# Design review: a minibinder against a GIY-YIG domain protein

The starting design is a 92-residue minibinder that rests two helices and their connecting loop against a GIY-YIG domain-containing protein from Bacteroidota. Every structure and every verdict on binding here comes from computation, not experiment.

Target: MKFYYVYILKCSDGLTNTGITNDISRRLEEHQKGLNKSSFTYKRRPVELIFHQEFNDVKQAIYFEKKVKKWSAKKKYALANGNFDLIQILAECRNASHSNFKPEY

Starting design: DFAAILAAAIDSLEDDDGEASDIDPAEAVVILEHERRELDPEGREIATVALDLIRGFLARGDPSARLSLARDLRPVLRRYRRYDRRIRRANQ

Folding the sequences together gives this model.
């Protein structure tokens, strides 16, 4: 079973970074170590993982990430603190991706 | 879905506003290679073109080539989408 993760990082200046990975621990370590000098996070280290969400469908992960990345930092912090209706957001991701999970009758 | 992953990777390469997003090139290779293995021979050929472009970018290690990689990948994505539409029509 393949899993994908959408994650939100808090940077040293309070700005946020969003992304998709198949391995949260590896990806966080890459950001912290500055392995990519051209990344948004390179000059904004240290970073903190403040949110992640698991998906078993990459299209749902992409839809979720595109939706959330446009949010203000304050709104992303609210999501990280559990102050959003995550269930409704995830339902929108399933519908937009035409998930095979939807029952056929 | 190969097209969705490749499109997300292209968007990541073109990100110019500091709202880093989507899938970086190394992550894209991992995910796209997994998707390529499930395609028919025509689909695999198109996927291989995309993967070779991304791997070449990674091997050169030149971050300034991000926008040119995105430009090179766009025609490959368009070629894949045309192939994908034909396959879906054939399977209706």

The binder's first helix lies along target Val58, Lys59, Ile62 and Lys66. Its loop pairs backbone to backbone with a target strand at Ile20, and its second helix reaches target Lys2, Tyr4, Thr21, Asn22 and Arg26. Each candidate is built on and compared with the template, the best design so far.

## 1. Binder position 27

Aspartate goes in place of Glu27, which hydrogen-bonds to target Thr21 and the Asn22 backbone and forms a salt bridge with Arg26. The candidate ranks lower and cannot be placed reliably on the target. The charge is unchanged, so the shorter side chain probably lacks the reach for these partners.

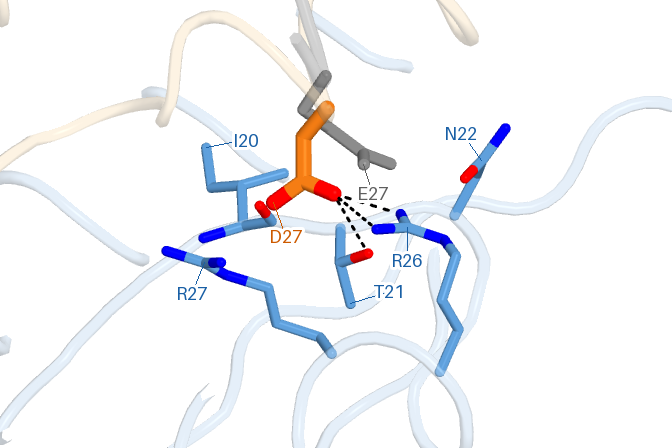
Aspartate (orange) in place of Glu27 (gray), with target Thr21, Asn22, Arg26 and Arg27 in blue. Only one of the repeated predictions is pictured each time, with dashes for its possible hydrogen bonds; the text counts only contacts that most of the models share.

## 2. Binder position 5

This candidate has arginine in place of Ile5, a first-helix residue resting against target Val58. It ranks far lower, with no dependable binding arrangement. A long, charged side chain likely suits this hydrophobic contact poorly.

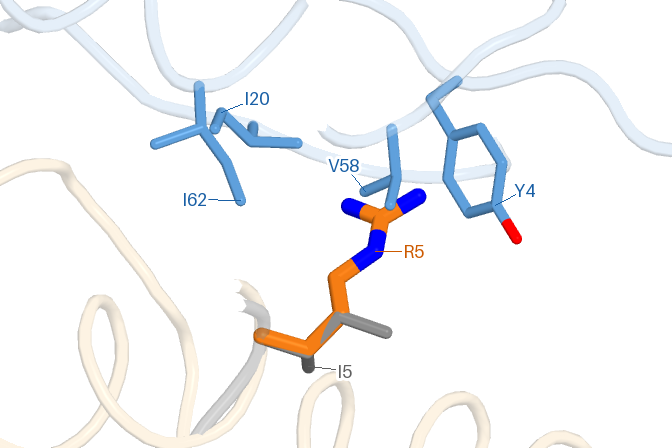
Arginine in place of Ile5, overlaid on the template's pose near target Tyr4, Val58 and Ile62.

## 3. Binder positions 20 and 24

The loop takes valine in place of Ala20, which grazes target Glu65, and leucine in place of Asp24, which pairs with target Arg27. The ranking drops, and the binder's placement becomes uncertain. Losing the salt bridge is a plausible cause, but the two mutations cannot be separated.

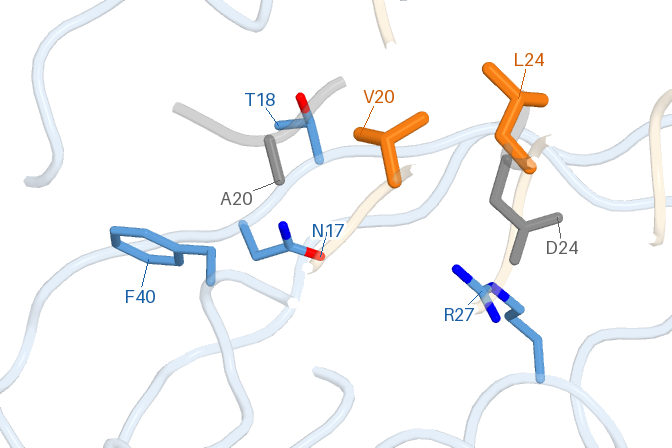
Valine in place of Ala20 and leucine in place of Asp24, overlaid on the template's pose near target Asn17, Thr18, Arg27 and Phe40.

## 4. Binder position 20

Lysine in place of Ala20 lengthens a residue that only brushes target Glu65. The ranking is essentially unchanged, and the template stays. The lysine lies against target Phe40 while binder His34 loses contact with target Lys2, so gain and loss may cancel.

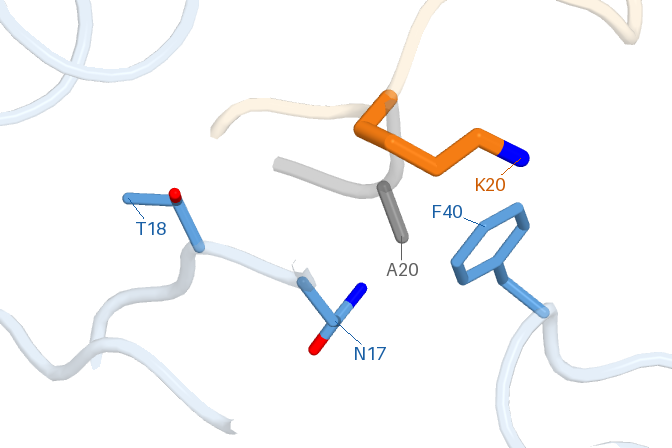
Lysine in place of Ala20, beside target Asn17, Thr18 and Phe40.

## 5. Binder position 22

Glycine goes in place of Asp22, which bonds to the target Ile20 backbone and forms a salt bridge with Lys69, but also sits near the acidic Glu65. The modelled interface improves greatly, and this becomes the template.

The glycine backbone hydrogen-bonds to target Glu65, and binder Val30 now meets target Arg26. Removing the side chain probably relieves both charge repulsion and crowding, outweighing the lost salt bridge.

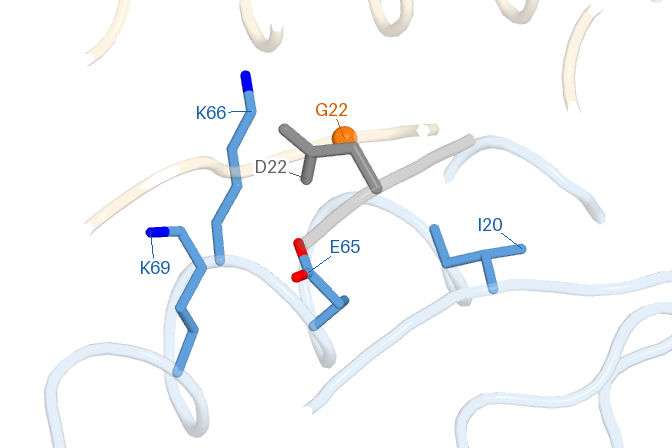
Glycine in place of Asp22, near target Ile20, Glu65, Lys66 and Lys69.

## 6. Binder position 21

The mutation is asparagine in place of Ser21, a loop residue leaning on target Lys69. The candidate ranks higher and is carried forward with both loop mutations.

The asparagine hydrogen-bonds to target Tyr7, Asn17 and Thr18, and binder residues 19 and 21 both pair with the Thr18 backbone. An amide can donate and accept hydrogen bonds, which may help seat the loop along the target strand.

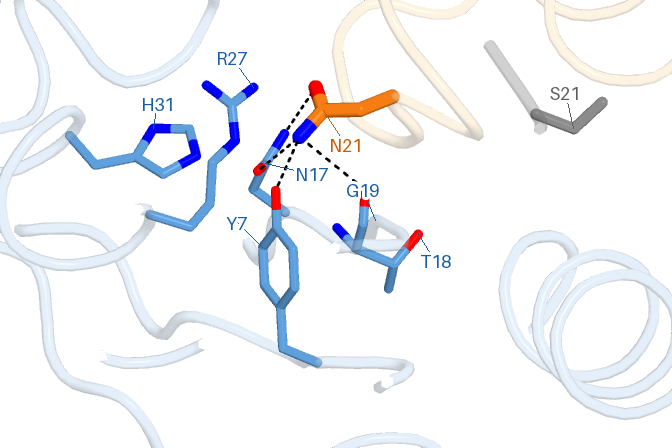
Asparagine in place of Ser21, with the earlier binder overlaid on the new pose, near target Tyr7, Asn17 and Thr18.

## 7. Binder position 35

Phenylalanine goes in place of Glu35, which makes a salt bridge with target Lys2 and a hydrogen bond to Tyr4. The modelled interface deteriorates sharply. The ring touches target Tyr4 but makes neither polar interaction, and the loop's contacts rearrange. Nonpolar packing seems a poor substitute for hydrogen bonding here.

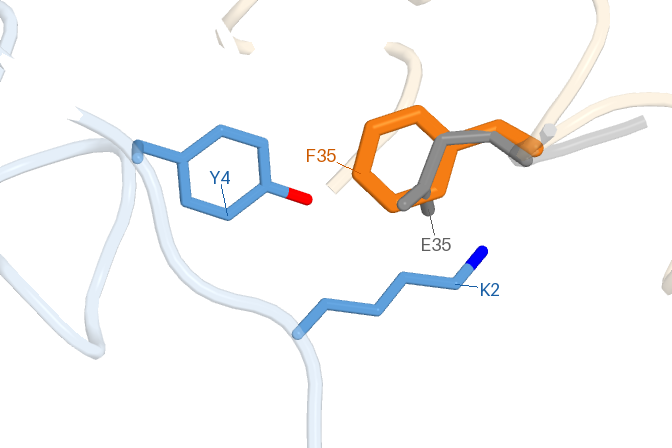
Phenylalanine in place of Glu35, beside target Lys2 and Tyr4.

## 8. Binder positions 22 and 35

This candidate combines arginine in place of Gly22, whose backbone bonds to target Ile20 and Glu65, with aspartate in place of Glu35, the partner of target Lys2 and Tyr4. It ranks far below the template.

The arginine keeps the bond to target Glu65, loses the one to Ile20 and brings positive charge close to Lys69. The aspartate holds target Lys2 but not Tyr4. Either mutation could be responsible.

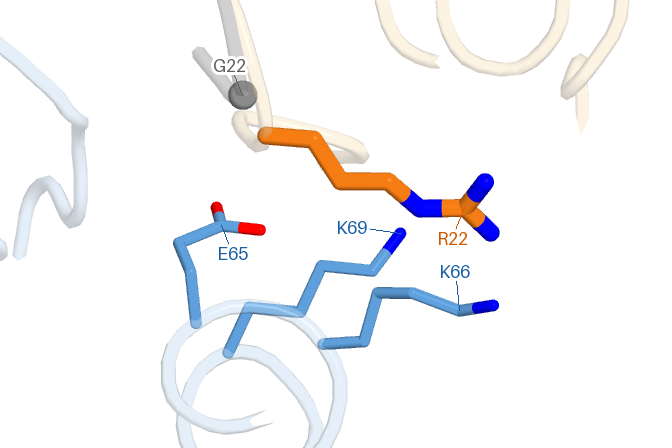
Arginine in place of Gly22, near target Glu65, Lys66 and Lys69.

## 9. Binder positions 1 and 19

Phenylalanine stands in place of Asp1, which contacts target Tyr4 and Val58, and lysine in place of Glu19, which touches target Phe40 and bonds through its backbone to Asn17 and Thr18. The ranking falls steeply. Both new residues pack against the target, but the hydrogen bonds at both positions disappear. Those losses may explain the fall, though neither mutation is isolated.

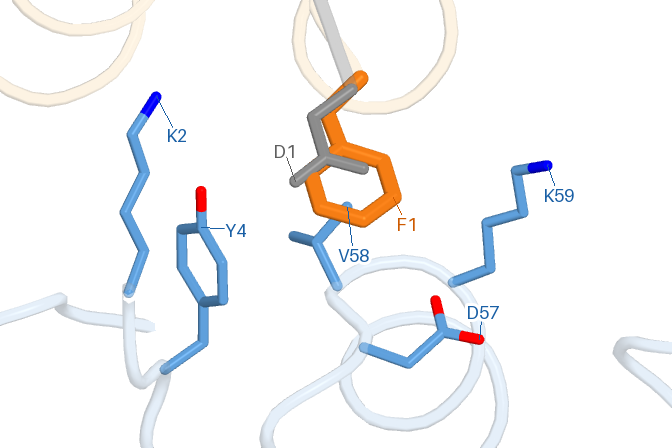
Phenylalanine in place of Asp1, near target Tyr4, Val58 and Lys59.

## 10. Binder position 34

Aspartate goes in place of His34, which in this template hydrogen-bonds to target Asn22. The modelled interface deteriorates. New salt bridges join the aspartate to target Lys2 and binder Asp1 to target Lys59, but hydrogen bonds to target Asn22, Thr18 and Tyr7 are lost. The added charge pairs apparently do not compensate.

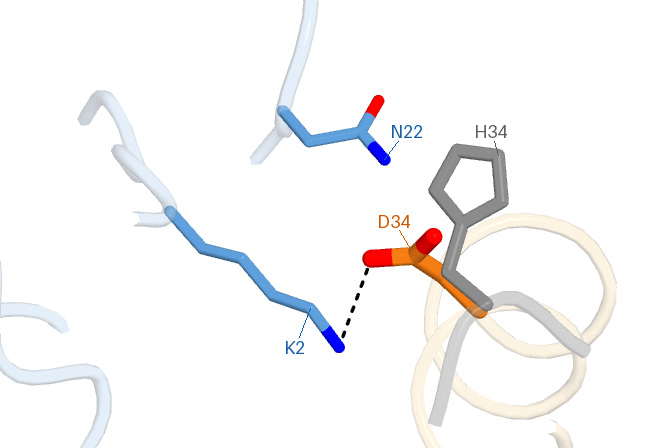
Aspartate in place of His34, beside target Lys2 and Asn22.

## 11. Binder position 27

Arginine in place of Glu27 reverses the charge of a residue now bonded to target Thr21, Asn22, Arg26 and Arg27, with the acidic Glu30 nearby. The candidate ranks much lower, and no trustworthy pose emerges. Repulsion from the two target arginines is the likely reason.

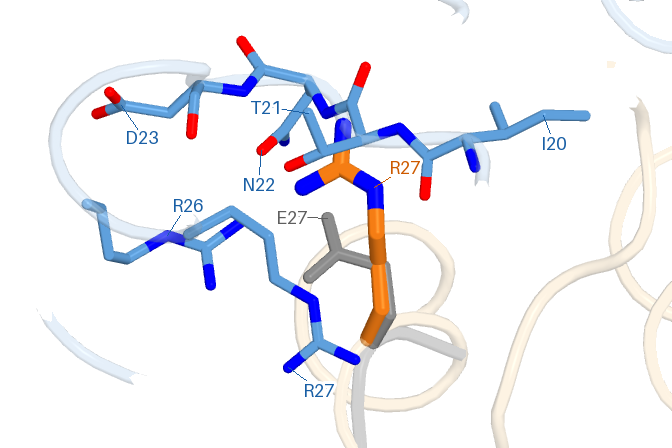
Arginine in place of Glu27, overlaid on the template's pose near target Thr21, Arg26 and Arg27.

## 12. Binder position 22

Here asparagine sits in place of Gly22, the backbone partner of target Ile20 and Glu65. The modelled interface deteriorates severely. The asparagine makes neither hydrogen bond and only skims target Thr18, Glu65 and Lys69. Since even a neutral side chain fares badly, glycine's advantage probably involves its small size or backbone freedom as well as its lack of charge.

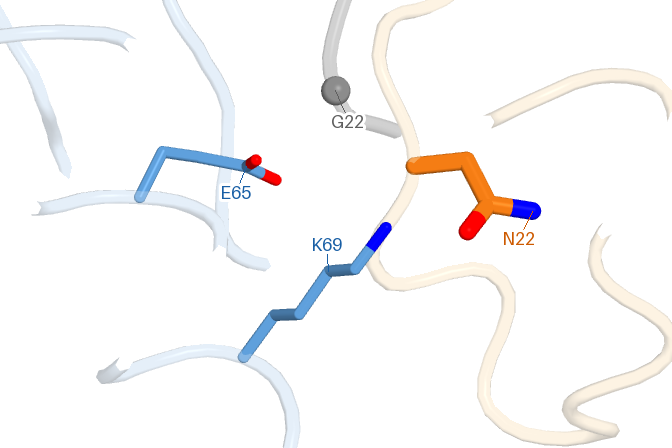
Asparagine in place of Gly22, near target Glu65 and Lys69.

## 13. Binder position 15

Alanine goes in place of Asp15, a loop residue salt-bridged to target Lys69. This candidate ranks lower. The alanine has no lasting contact, and binder residues 19 and 21 lose hydrogen bonds, suggesting that the salt bridge helps position the loop.

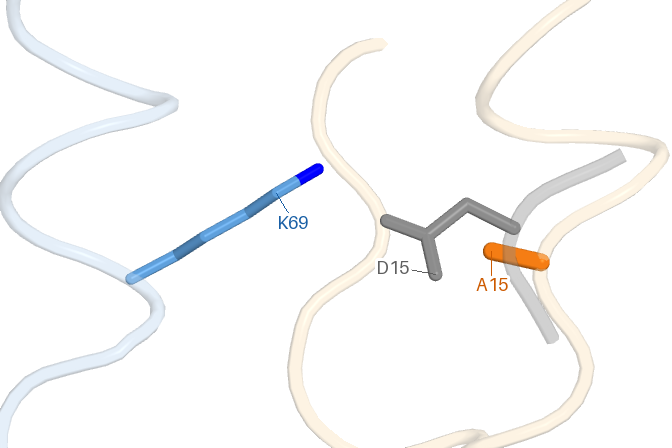
Alanine in place of Asp15, near target Lys69.

## 14. Binder positions 19 and 31

Glycine in place of Glu19 accompanies leucine in place of Ile31. The glutamate contacts target Asn17, Thr18 and Phe40, while the isoleucine rests on target Thr21 and Asn22. The modelled interface improves, and both mutations enter the template.

The glycine makes little contact, but binder Ala20 takes over the backbone bonds to target Asn17 and Thr18. The leucine nestles against target Tyr4 and Asn22. A more flexible loop, better helix packing or both may account for the gain. Binder Asn21 loses its bond to target Tyr7, so that bond appears dispensable.

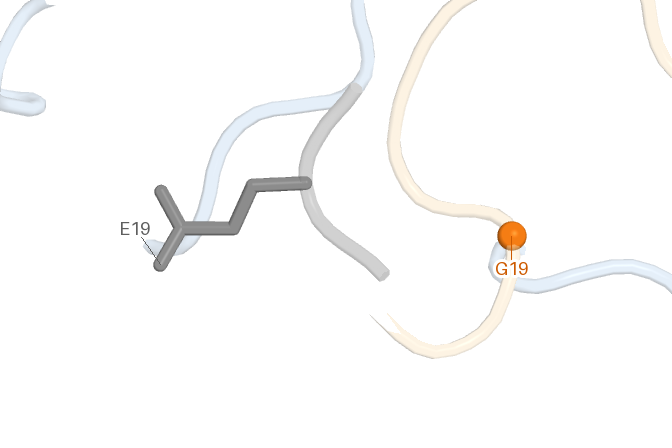
Glycine in place of Glu19, with the earlier binder overlaid on the new pose and no target residue near enough to draw.

## 15. Binder position 63

Tyrosine goes in place of Pro63, a loop residue with no consistent target contact. The ranking holds level, and the mutation is not kept. The tyrosine merely grazes target Ser38, probably too peripheral a contact to matter.

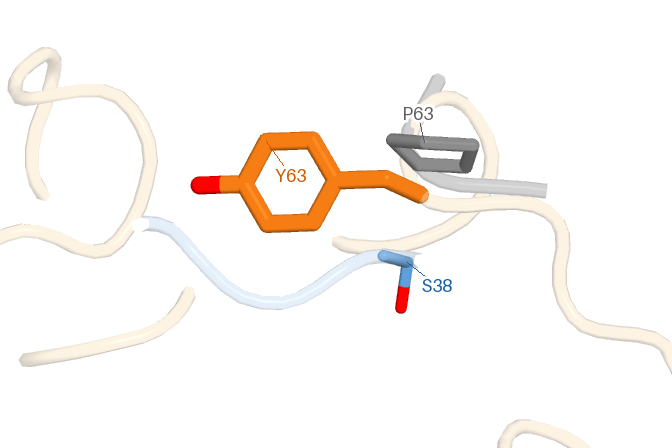
Tyrosine in place of Pro63, near target Ser38.

## 16. Binder positions 5 and 27

The mutations are phenylalanine in place of Ile5, which touches target Val58, and tyrosine in place of Glu27, which engages target Thr21, Arg26 and Arg27. The candidate ranks far lower and has no reliable docked position. Tyrosine cannot supply the salt bridges, and phenylalanine may be too bulky, but their separate effects are unknown.

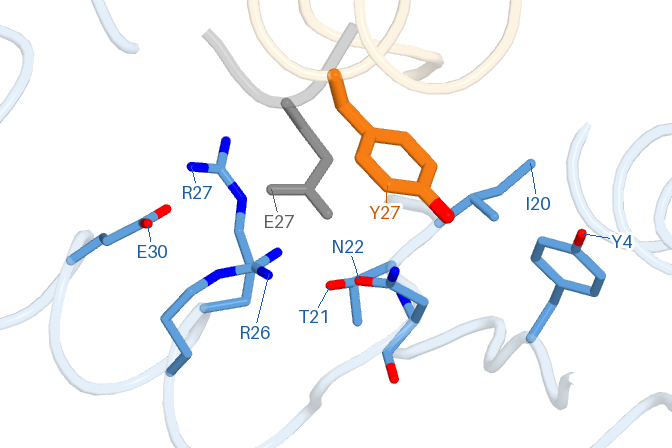
Tyrosine in place of Glu27, near target Thr21, Arg26, Arg27 and Glu30.

## 17. Binder position 1

Proline stands in place of Asp1, now salt-bridged to target Lys59. The candidate ranks alongside the template, which is retained. The proline only brushes target Tyr4 and Val58, so this salt bridge at the chain's end seems to contribute little.

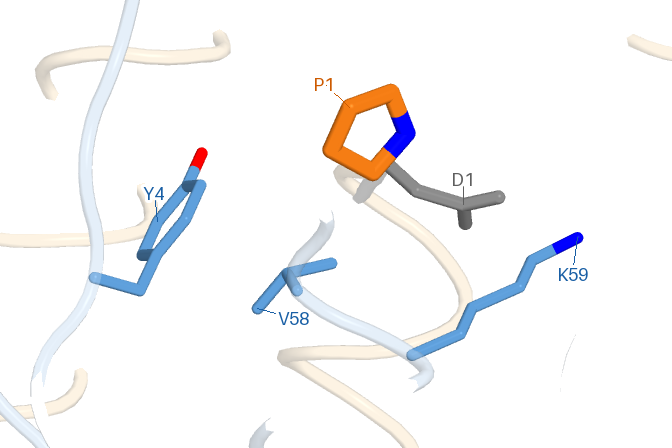
Proline in place of Asp1, near target Tyr4, Val58 and Lys59.

## 18. Binder position 35

Arginine goes in place of Glu35, still paired with target Lys2 and hydrogen-bonded to Tyr4. The modelled interface fares about the same, and the template keeps glutamate.

The arginine lies against target Lys2 despite their like charges and preserves the Tyr4 hydrogen bond, while binder Ile5 and Leu31 gain packing. Phenylalanine and aspartate both lose that bond on the previous template, suggesting that it matters more than charge here.

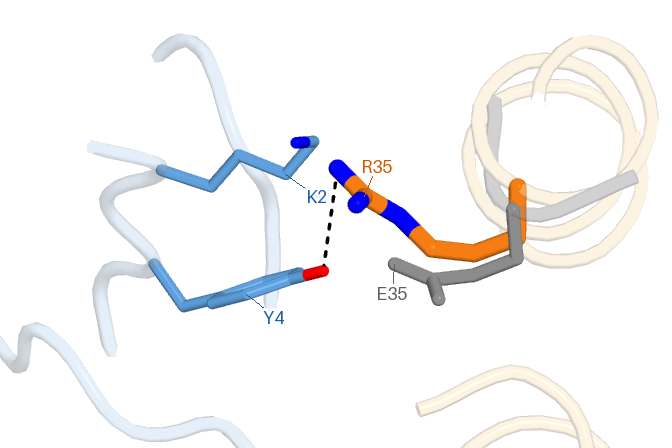
Arginine in place of Glu35, beside target Lys2 and Tyr4.

## 19. Binder positions 21 and 24

Isoleucine sits in place of Asn21, which bonds to target Thr18 and touches Lys69, and phenylalanine in place of Asp24, the salt-bridge partner of target Arg27. The modelled interface deteriorates greatly. The isoleucine makes only glancing contacts, and the phenylalanine none that persist. Losing either polar interaction could explain the result.

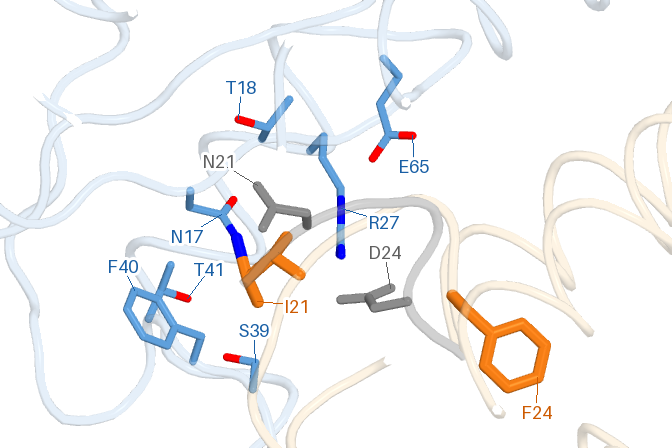
Isoleucine in place of Asn21 and phenylalanine in place of Asp24, near target Asn17, Thr18, Arg27 and Glu65.

## The highest-ranked design

Candidate 14 is the best overall and ranks far above the start, with a confidently predicted interface. It carries glycine in place of Glu19, asparagine in place of Ser21, glycine in place of Asp22 and leucine in place of Ile31.

Final design: DFAAILAAAIDSLEDDDGGANGIDPAEAVVLLEHERRELDPEGREIATVALDLIRGFLARGDPSARLSLARDLRPVLRRYRRYDRRIRRANQ

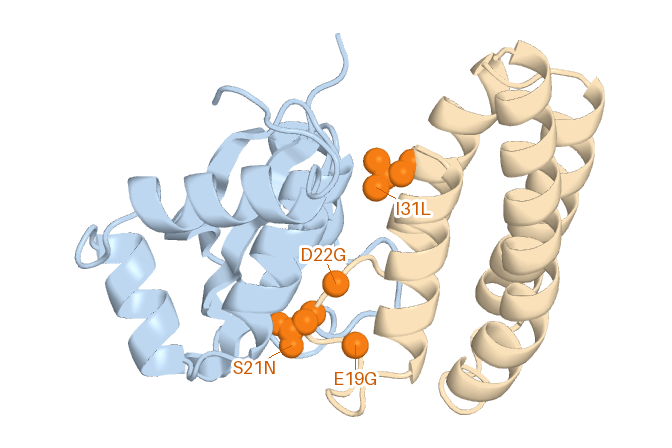
The final complex, with the target pale blue, the binder pale orange and side chains that differ from the start as orange spheres.

## What this target wants from a binder

The predictions favor a loop whose backbone hydrogen-bonds to target Asn17, Thr18 and Glu65. Glycine at binder position 22 gives the largest gain, and asparagine outranks serine at 21. Binder Gly19 and Leu31 are supported only as a pair.

Around that loop, the models favor well-placed acids: binder Glu27 reaching target Arg26 and Arg27, binder Asp15 facing target Lys69, and probably binder Asp24 facing target Arg27, though it is never mutated alone. On the helices they favor hydrophobic isoleucine at 5 against target Val58, histidine over aspartate at 34, and a long polar side chain at 35 that can bond to target Tyr4. Binder positions 1, 20 and 63 tolerate proline, lysine and tyrosine respectively, without benefit.

For predicted binding, the changes to avoid are adding a side chain at 22, shortening or reversing the acid at 27, putting arginine at 5 or phenylalanine at 35, and exchanging the loop's polar contacts for hydrophobic residues.